Student: The target is the SUF system FeS assembly protein from Lentisphaera.

Its sequence is: MKNQLYQQTVLKHNREPRNYGDLDPCSHHAEGFNPLCGDEVKVYMQVENDEVKEIKFTGKGCAVSQASASIMTTALVGKKLDEARGQFNDFMKMASGEKQDPEGEIAAFAGISQFPSRVKCAVLSWQTFNAALEGADNTISTE

The starting minibinder is: NNVSPATLISNRITVVITLAPNRREMERMIARIEQAPSGAEAMARFREFYLTLSEQERREARDFLRANGVDTSSLDQ

This is the structural model for those sequences.
């Protein structure tokens, strides 16, 4: 795996998170928690015309969860919902060790299965995004 | 330019520091490690962080570091 890409990407997105903040008004939102390591991610979206017009996040937690959230927002902004759901499914497969051809900065996480203790951290924001889209309760847990 | 043993070690152990519980702890540990005057001191400072990890996390860290050419024998003491 390209260790320098992973390291540089995680540090970059922790130091300068993309799309960090709340969003008001927003059409969809959810919160996610990982009680094992104390991660918290809130995702806010404005969805219009079947498209993610704007997406933002806030959160606390391990470096992996925060970097993953930041990268997710950059991958999903401007996407149609079907494409965004596809990217969610692809990321979940990659985190489990299946998908081998990710694009962009998501590729930095291609080796996350080498750190099994951090897979839940990496997927938390993506699961929170999915919950926000499906209109689920505003709070999810990775347990 | 000059790639010291401390720099080589720091590049590897900084990847493991991404296991930190929050950004503040991650940045604190990276700064301490990058400022180490030798690879031995970098490892000693990293060990402070390593000892806060669960046994599973310690195993993940050792496996990663060994796969990347870092001697982990000092971590088991």
């Amino acid at each position: 795996m390209k260790n320098q890409l992973y390291q540089q990407t995680v540090l970059k997105h922790n130091r300068e998170p993309r799309n960090y903040g709340d969003l008001d008004p927003c059409s969809h939102h959810a919160e996610g928690f990982n009680p094992l390591c104390g991660d918290e991610v809130k995702v806010y979206m404005q969805v219009e015309n079947d498209e993610v017009k704007e997406i933002k996040f806030t959160g606390k937690g391990c470096a992996v969860s925060q970097a993953s959230a930041s990268i997710m927002t950059t991958a999903l902004v401007g996407k149609k919902l079907d494409e965004a759901r596809g990217q969610f499914n692809d990321f979940m497969k990659m985190a489990s060790g299946e998908k081998q051809d990710p694009e962009g900065e998501i590729a930095a996480f291609a080796g996350i299965s080498q750190f099994p203790s951090r897979v839940k951290c990496a997927v938390l924001s993506w699961q929170t995004f999915n919950a926000a889209l499906e209109g689920a309760d505003n709070t999810i847990s990775t347990e | 330019n000059n790639v010291s043993p401390a720099t080589l070690i720091s590049n590897r152990i900084t990847v493991v520091i991404t296991l930190a519980p929050n950004r503040r702890e991650m940045e604190r540990m990276i700064a301490r490690i990058e400022q180490a005057p030798s690879g031995a001191e970098a490892m000693a400072r990293f060990r402070e962080f390593y000892l806060t990890l669960s046994e599973q996390e310690r195993r993940e860290a050792r496996d990663f570091l060994r796969a990347n050419g870092v001697d982990t024998s000092s971590l088991d003491q």

Tutor: Every structure and binding outcome here comes from prediction, with nothing measured.

Student: The first variant puts Pro21Asn and Glu57His into the binder. What happens?

Tutor: Pro21 sits in a loop and Glu57 in helix 4, with unknown contacts because the starting binder cannot be placed reliably on the target. The variant underperforms in silico. Its placement is uncertain too, so contacts offer no explanation, and the start remains the running best.

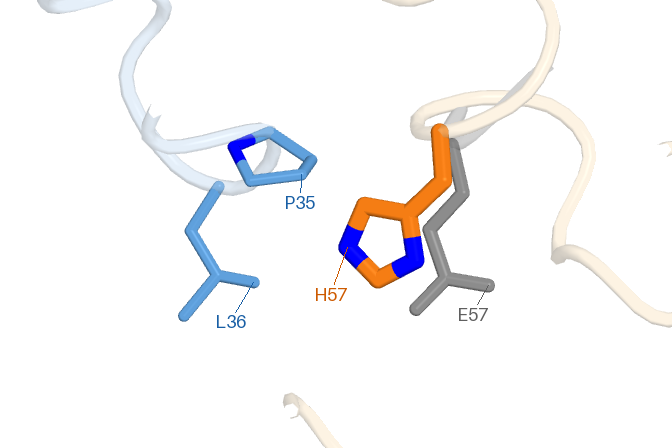
Glu57His near target Pro35 and Leu36, with the old binder laid onto the new pose; the old side chain is gray, the new one orange and target residues blue. These views use one predicted model apiece and draw its polar contacts as dashes; the text follows the consensus of the predictions, so the two can differ.

Student: What about Ala31Arg?

Tutor: Ala31, in helix 2, likewise has no assignable partner. The mutation is predicted to be helpful and joins the running best. Arg31 makes no consistent contact with the target, so the reason is unclear.

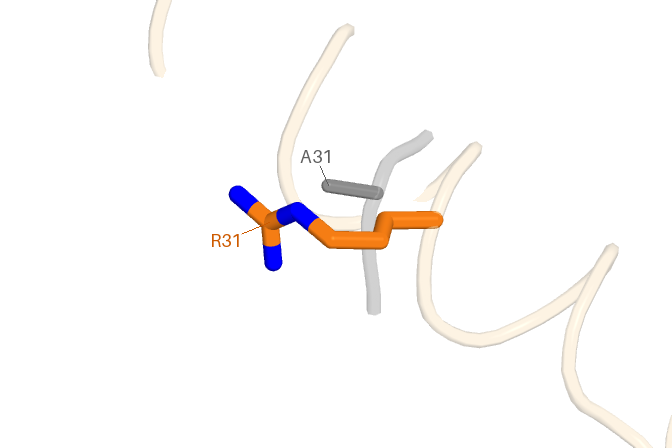
Ala31Arg, with no target residue close enough to draw.

Student: And Ile9Arg together with Thr18Ile?

Tutor: Both are in helix 1. Ile9 has no lasting partner, while Thr18 hydrogen-bonds to target Tyr6 and rests against it and Val10. Computed binding goes up sharply, and both mutations are kept.

Ile18 lies against target Tyr6, Phe115 and Arg118, and its backbone hydrogen-bonds to Arg118. Binder Ser10 and Asn11 gain hydrogen bonds to target Gln7 and Asn3 respectively, while binder Val15 loses contact with Asn3, Tyr6 and Phe115. The helix may be settling differently. Arg9 finds no steady partner, but neither mutation can be credited alone.

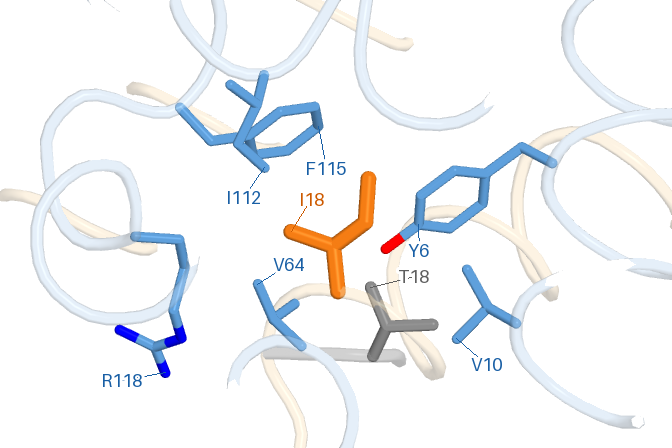
Thr18Ile among target Tyr6, Val10, Phe115 and Arg118.

Student: What does Thr14Asn do in the same helix?

Tutor: Thr14 leans on target Tyr6 and hydrogen-bonds to Gln7. Computed binding stays about level, so the running best stands. Asn14 simply lies against Gln7, which suggests that the threonine's hydrogen bond is dispensable.

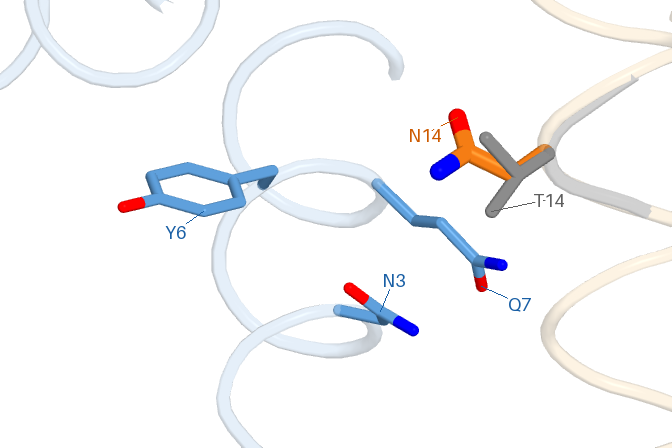
Thr14Asn beside target Asn3, Tyr6 and Gln7.

Student: How do Met26Trp and Glu60Tyr fare?

Tutor: Met26, in helix 2, touches target Leu11 and Ala63. Glu60, in helix 4, lies along target Phe115, Pro116 and Ser117, hydrogen-bonding to the serine's backbone and side chain. This variant underperforms badly in silico and is dropped. Trp26 keeps the methionine's partners and adds target Asn14, while Tyr60 retains Phe115 and Pro116 but loses Ser117. Those lost bonds are a plausible cause, though the tryptophan's bulk could contribute.

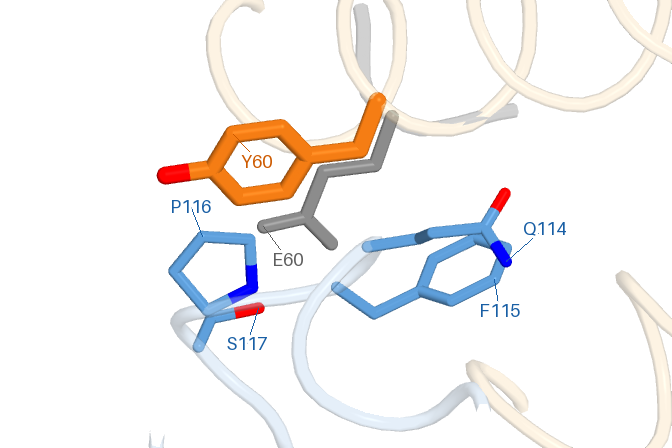
Glu60Tyr beside target Gln114, Phe115, Pro116 and Ser117.

Student: What about Glu60Phe alone?

Tutor: It replaces the same glutamate that holds target Ser117. Computed binding goes down steeply, and Glu60 stays. The variant has no dependable placement, so its contacts cannot be read. A carboxylate can accept hydrogen bonds from both a backbone amide and a hydroxyl, and a phenyl ring is probably no substitute.

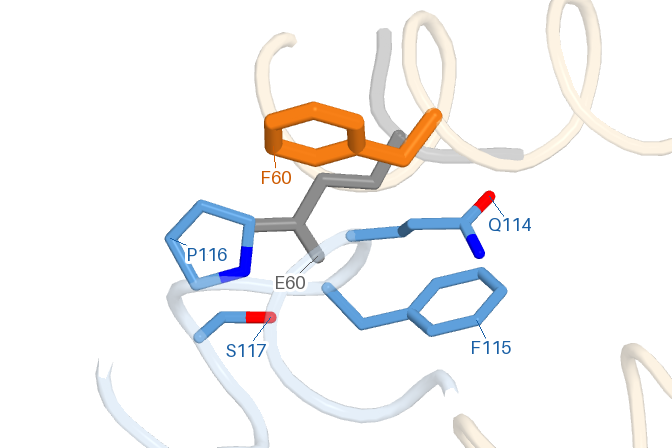
Glu60Phe with target Gln114, Phe115, Pro116 and Ser117.

Student: And Ala20Ser with Glu27Lys?

Tutor: Ala20, in a loop, grazes target Cys62, and Glu27, in helix 2, forms a salt bridge with target Arg15. The pair is predicted to be very harmful and is not kept. Where this variant sits is uncertain. Lysine might repel Arg15, or serine might disturb the loop, but their effects cannot be separated.

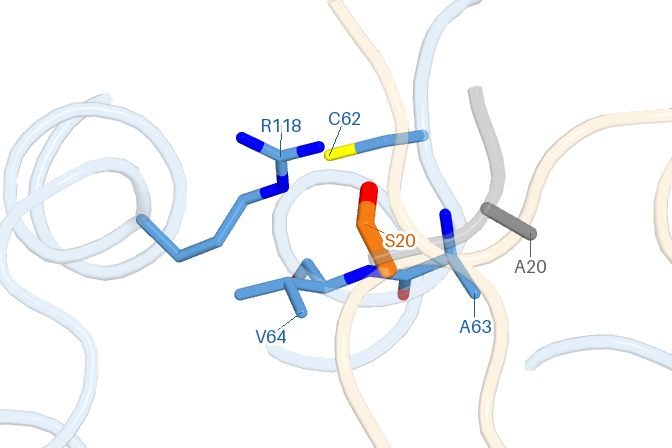
Ala20Ser near target Cys62, Ala63, Val64 and Arg118, with the variant laid onto the earlier design's pose.

Student: What comes of Arg12Leu plus Ile18Asp?

Tutor: Arg12, in helix 1, has no regular target contact, whereas Ile18 meets target Tyr6, Phe115 and Arg118. Computed binding goes down, leaving the running best unchanged. Leu12 has no steady partner either. Asp18 hydrogen-bonds to Tyr6, touches both aromatic residues and keeps the backbone bond to Arg118, and binder Phe64 gains contact with target Gln114. Partly burying a charge among aromatic rings may cost more than these contacts repay.

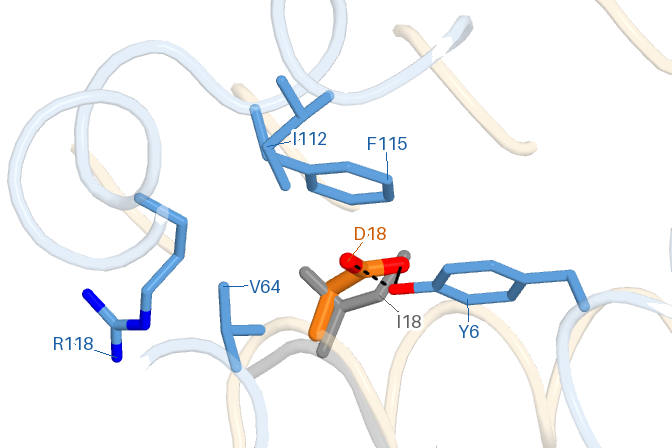
Ile18Asp among target Tyr6, Val64, Ile112, Phe115 and Arg118.

Student: What if the only mutation is Glu27Gln?

Tutor: That removes the charge paired with target Arg15. It is predicted to be harmless but brings no gain, so Glu27 remains. Gln27 has no persistent contact, implying that the salt bridge adds little, as is common for ion pairs exposed to water.

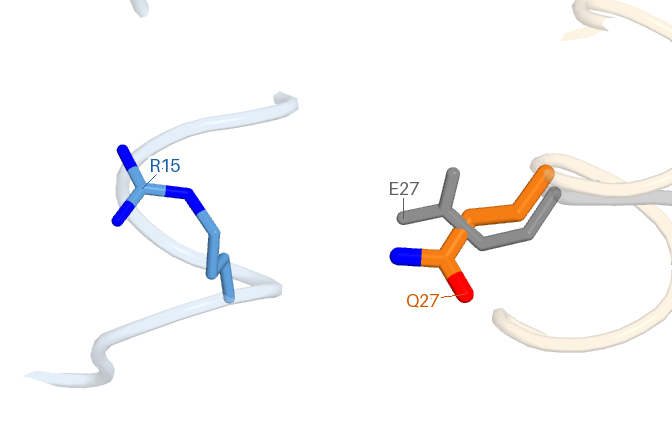
Glu27Gln near target Arg15.

Student: And Arg12Leu by itself?

Tutor: Arg12 again has no stable contact to lose. The variant outperforms the running best in silico and replaces it. Leu12 does not engage the target, so contacts don't explain the gain. The result does point to Asp18 as the liability in the earlier pair.

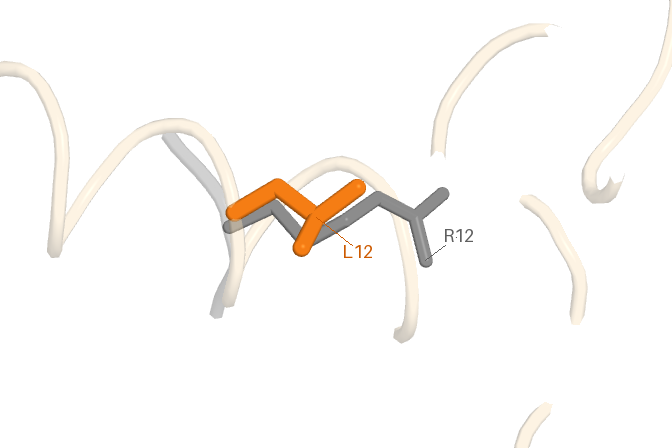
Arg12Leu, with no target residue within drawing range.

Student: How about Ile18Tyr with Glu60Ser?

Tutor: Ile18 nestles against target Tyr6, Phe115 and Arg118, and Glu60 holds Ser117. Together the mutations are predicted to be harmful, and neither is retained. Tyr18 reaches target Val10, Val64, Ile112 and Phe115, hydrogen-bonds to the backbone of Ala108 and keeps its own backbone bond to Arg118. Ser60 touches only Phe115, although binder Glu57 picks up a hydrogen bond to Ser117. Serine is probably too short to replace glutamate, and the tyrosine's own effect is unknown.

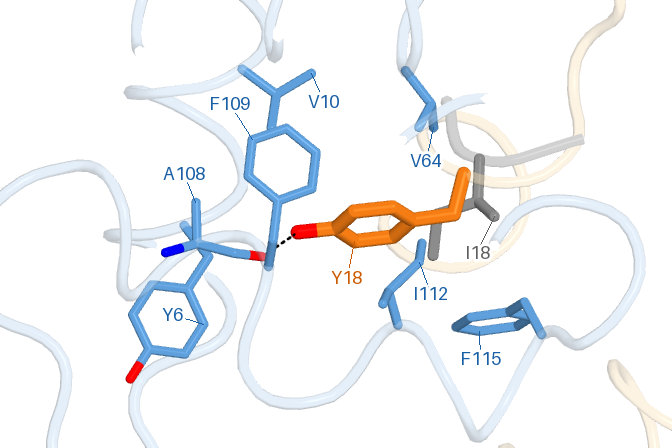
Ile18Tyr among target Val10, Val64, Ala108, Ile112 and Phe115.

Student: What do Ile13Asn and Glu27Trp do?

Tutor: Ile13, in helix 1, brushes target Gln7, and Glu27 pairs with Arg15. Computed binding hardly moves, so the running best holds. Asn13 still brushes Gln7, while Trp27 lies against target Leu11 and Arg15. Binder Arg23 leaves the like-charged Arg15 for target Ala63 and Gln66. This fits a tolerant position 27 with an optional salt bridge.

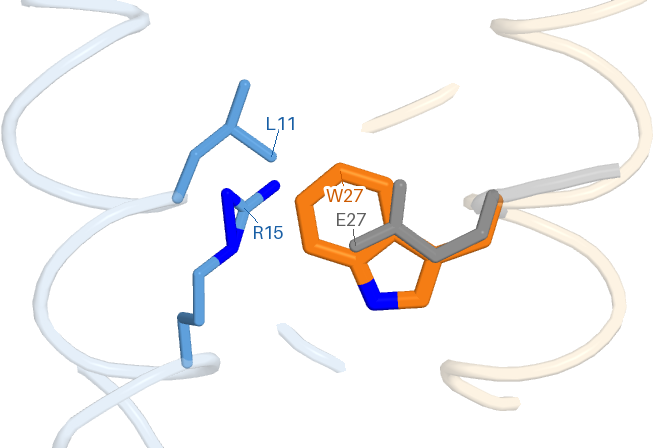
Glu27Trp beside target Leu11 and Arg15.

Student: What does Glu60Phe do now that Leu12 is present?

Tutor: Glu60 still spans target Phe115, Pro116 and Ser117. The variant underperforms by a wide margin in silico and is discarded. Phe60 touches Phe115 and Pro116 but loses Ser117, and binder Arg23 is no longer close to target Arg15. With only one mutation involved, this is good evidence that nonpolar contact cannot replace the hydrogen bonds to Ser117.

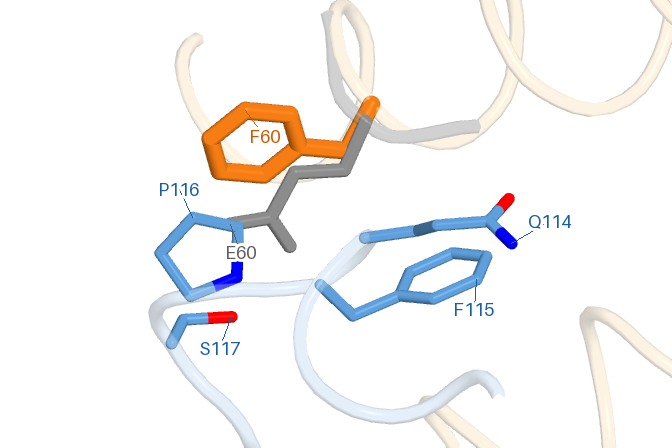
Glu60Phe alongside target Gln114, Phe115, Pro116 and Ser117.

Student: And Glu27Lys with Ile30Tyr?

Tutor: In helix 2, Glu27 bridges to target Arg15 and Ile30 just reaches target Leu11. Computed binding goes down, and both mutations are left behind. Tyr30 rests on Leu11, Lys27 has no steady partner, and binder Arg23 loses contact with Arg15. Since glutamine and tryptophan are tolerated at 27, positive charge near Arg15 is a likelier culprit than the missing salt bridge, though Tyr30 may share the blame.

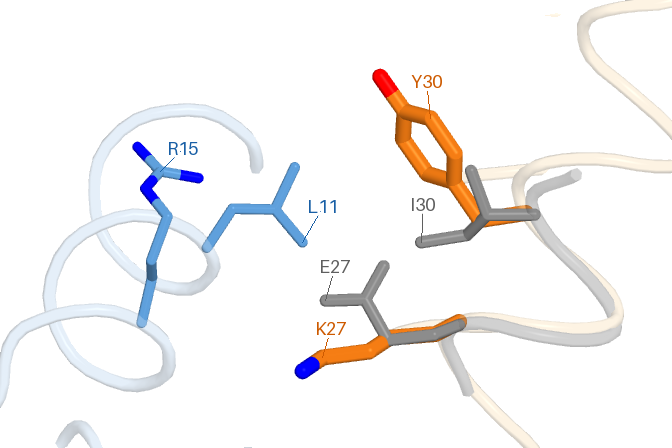
Ile30Tyr and Glu27Lys near target Leu11 and Arg15.

Student: What happens with Ser10Val and Asn11Val?

Tutor: In helix 1, Ser10 hydrogen-bonds to target Gln7 through side chain and backbone, and Asn11 bonds to target Asn3. The variant roughly ties in silico and is not adopted. Val10 keeps the backbone bond and touches target Asn3 and Gln4, while Val11 only skims Asn3. Binder Thr14 gains contact with Tyr6, and binder Asn68 bonds to Asn3. These gains may offset the lost side-chain bonds.

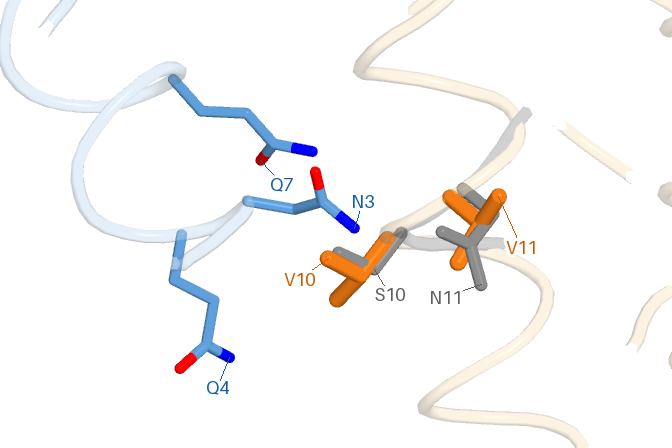
Ser10Val and Asn11Val beside target Asn3, Gln4 and Gln7.

Student: How does Ile18Thr fare alongside Pro21Ser?

Tutor: Ile18 contacts target Tyr6, Phe115 and Arg118, and the loop's Pro21 lightly touches target Gly61 and Cys62. Computed binding goes up, making this the running best. Thr18 hydrogen-bonds to Tyr6 while keeping Phe115, Arg118 and the backbone bond, and Ser21 makes the same faint contacts as proline. Binder Ser10 and Thr14 gain hydrogen bonds to target Asn3, and Thr14 meets Tyr6.

Threonine may suit this spot by offering a hydroxyl without a charge, or serine may relax the loop. Since Thr18 is the starting residue, the earlier large gain need not have come from isoleucine.

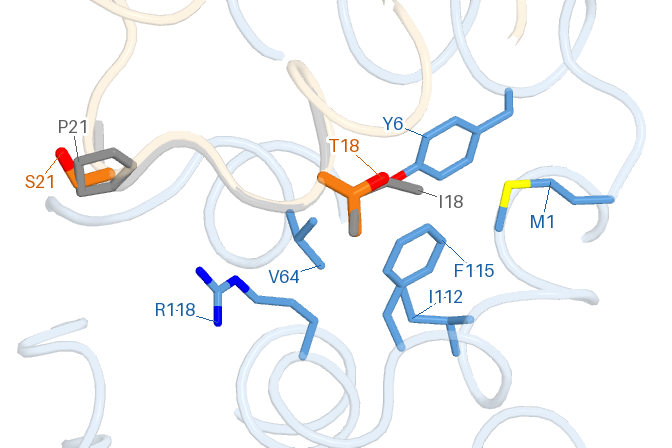
Ile18Thr and Pro21Ser with target Tyr6, Val64, Phe115 and Arg118.

Student: What about Arg23Lys with Ile30Phe?

Tutor: Arg23, in helix 2, hydrogen-bonds to the backbone of target Asn14 and lies against Arg15 despite their like charges. Ile30 touches target Leu11. Computed binding is about the same, and the running best stays. Lys23 simply rests against Asn14, and Phe30 keeps Leu11. Losing a hydrogen bond may be balanced by easing repulsion.

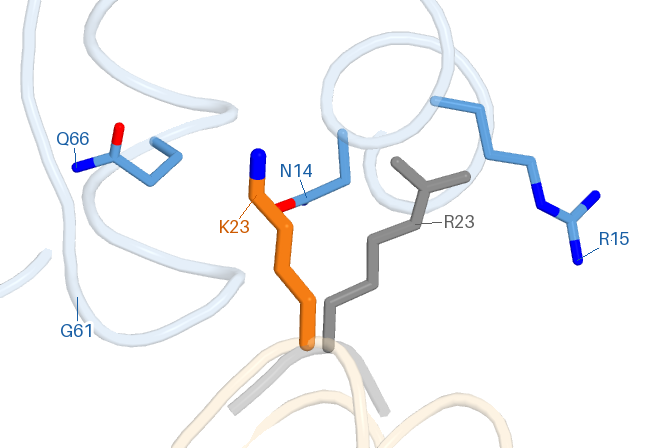
Arg23Lys near target Asn14, Arg15, Gly61 and Gln66.

Student: Which design is best overall?

Tutor: The one carrying Ile9Arg, Arg12Leu, Pro21Ser and Ala31Arg, with position 18 back to threonine. It far outperforms the start in silico, and its interface is confidently predicted.

Its sequence is: NNVSPATLRSNLITVVITLASNRREMERMIRRIEQAPSGAEAMARFREFYLTLSEQERREARDFLRANGVDTSSLDQ

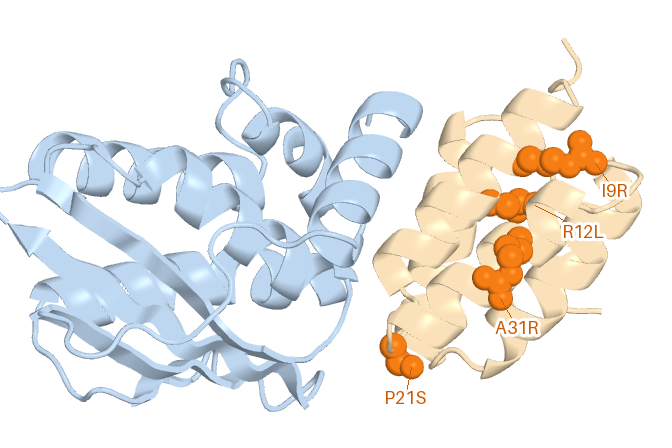
The final complex, with the target pale blue, the binder pale orange and side chains that differ from the start as orange spheres.

Student: So what does this target want from a binder?

Tutor: The predictions most clearly favor glutamate at binder position 60, hydrogen-bonding to target Ser117. At 18 they favor an uncharged residue, threonine or isoleucine, beside target Tyr6 and Phe115. The backbones of binder residues 18 and 19 bond to target Arg118, which also forms a salt bridge with binder Glu57.

Nonpolar side chains fill out the modelled interface, though none of these is tested alone. Binder Val15, Leu19 and Phe64 meet target Phe115, while binder Ile17, Met26 and Ile30 cover target Leu11. Binder positions 10, 11, 13, 14, 23 and 27 tolerate some change. Leu12 and Arg31 are favored without steady target contacts, whereas Arg9 and Ser21 have support only within pairs.

The predictions argue against aromatic residues at 60 and, less directly, against serine there, aspartate at 18 and lysine at 27.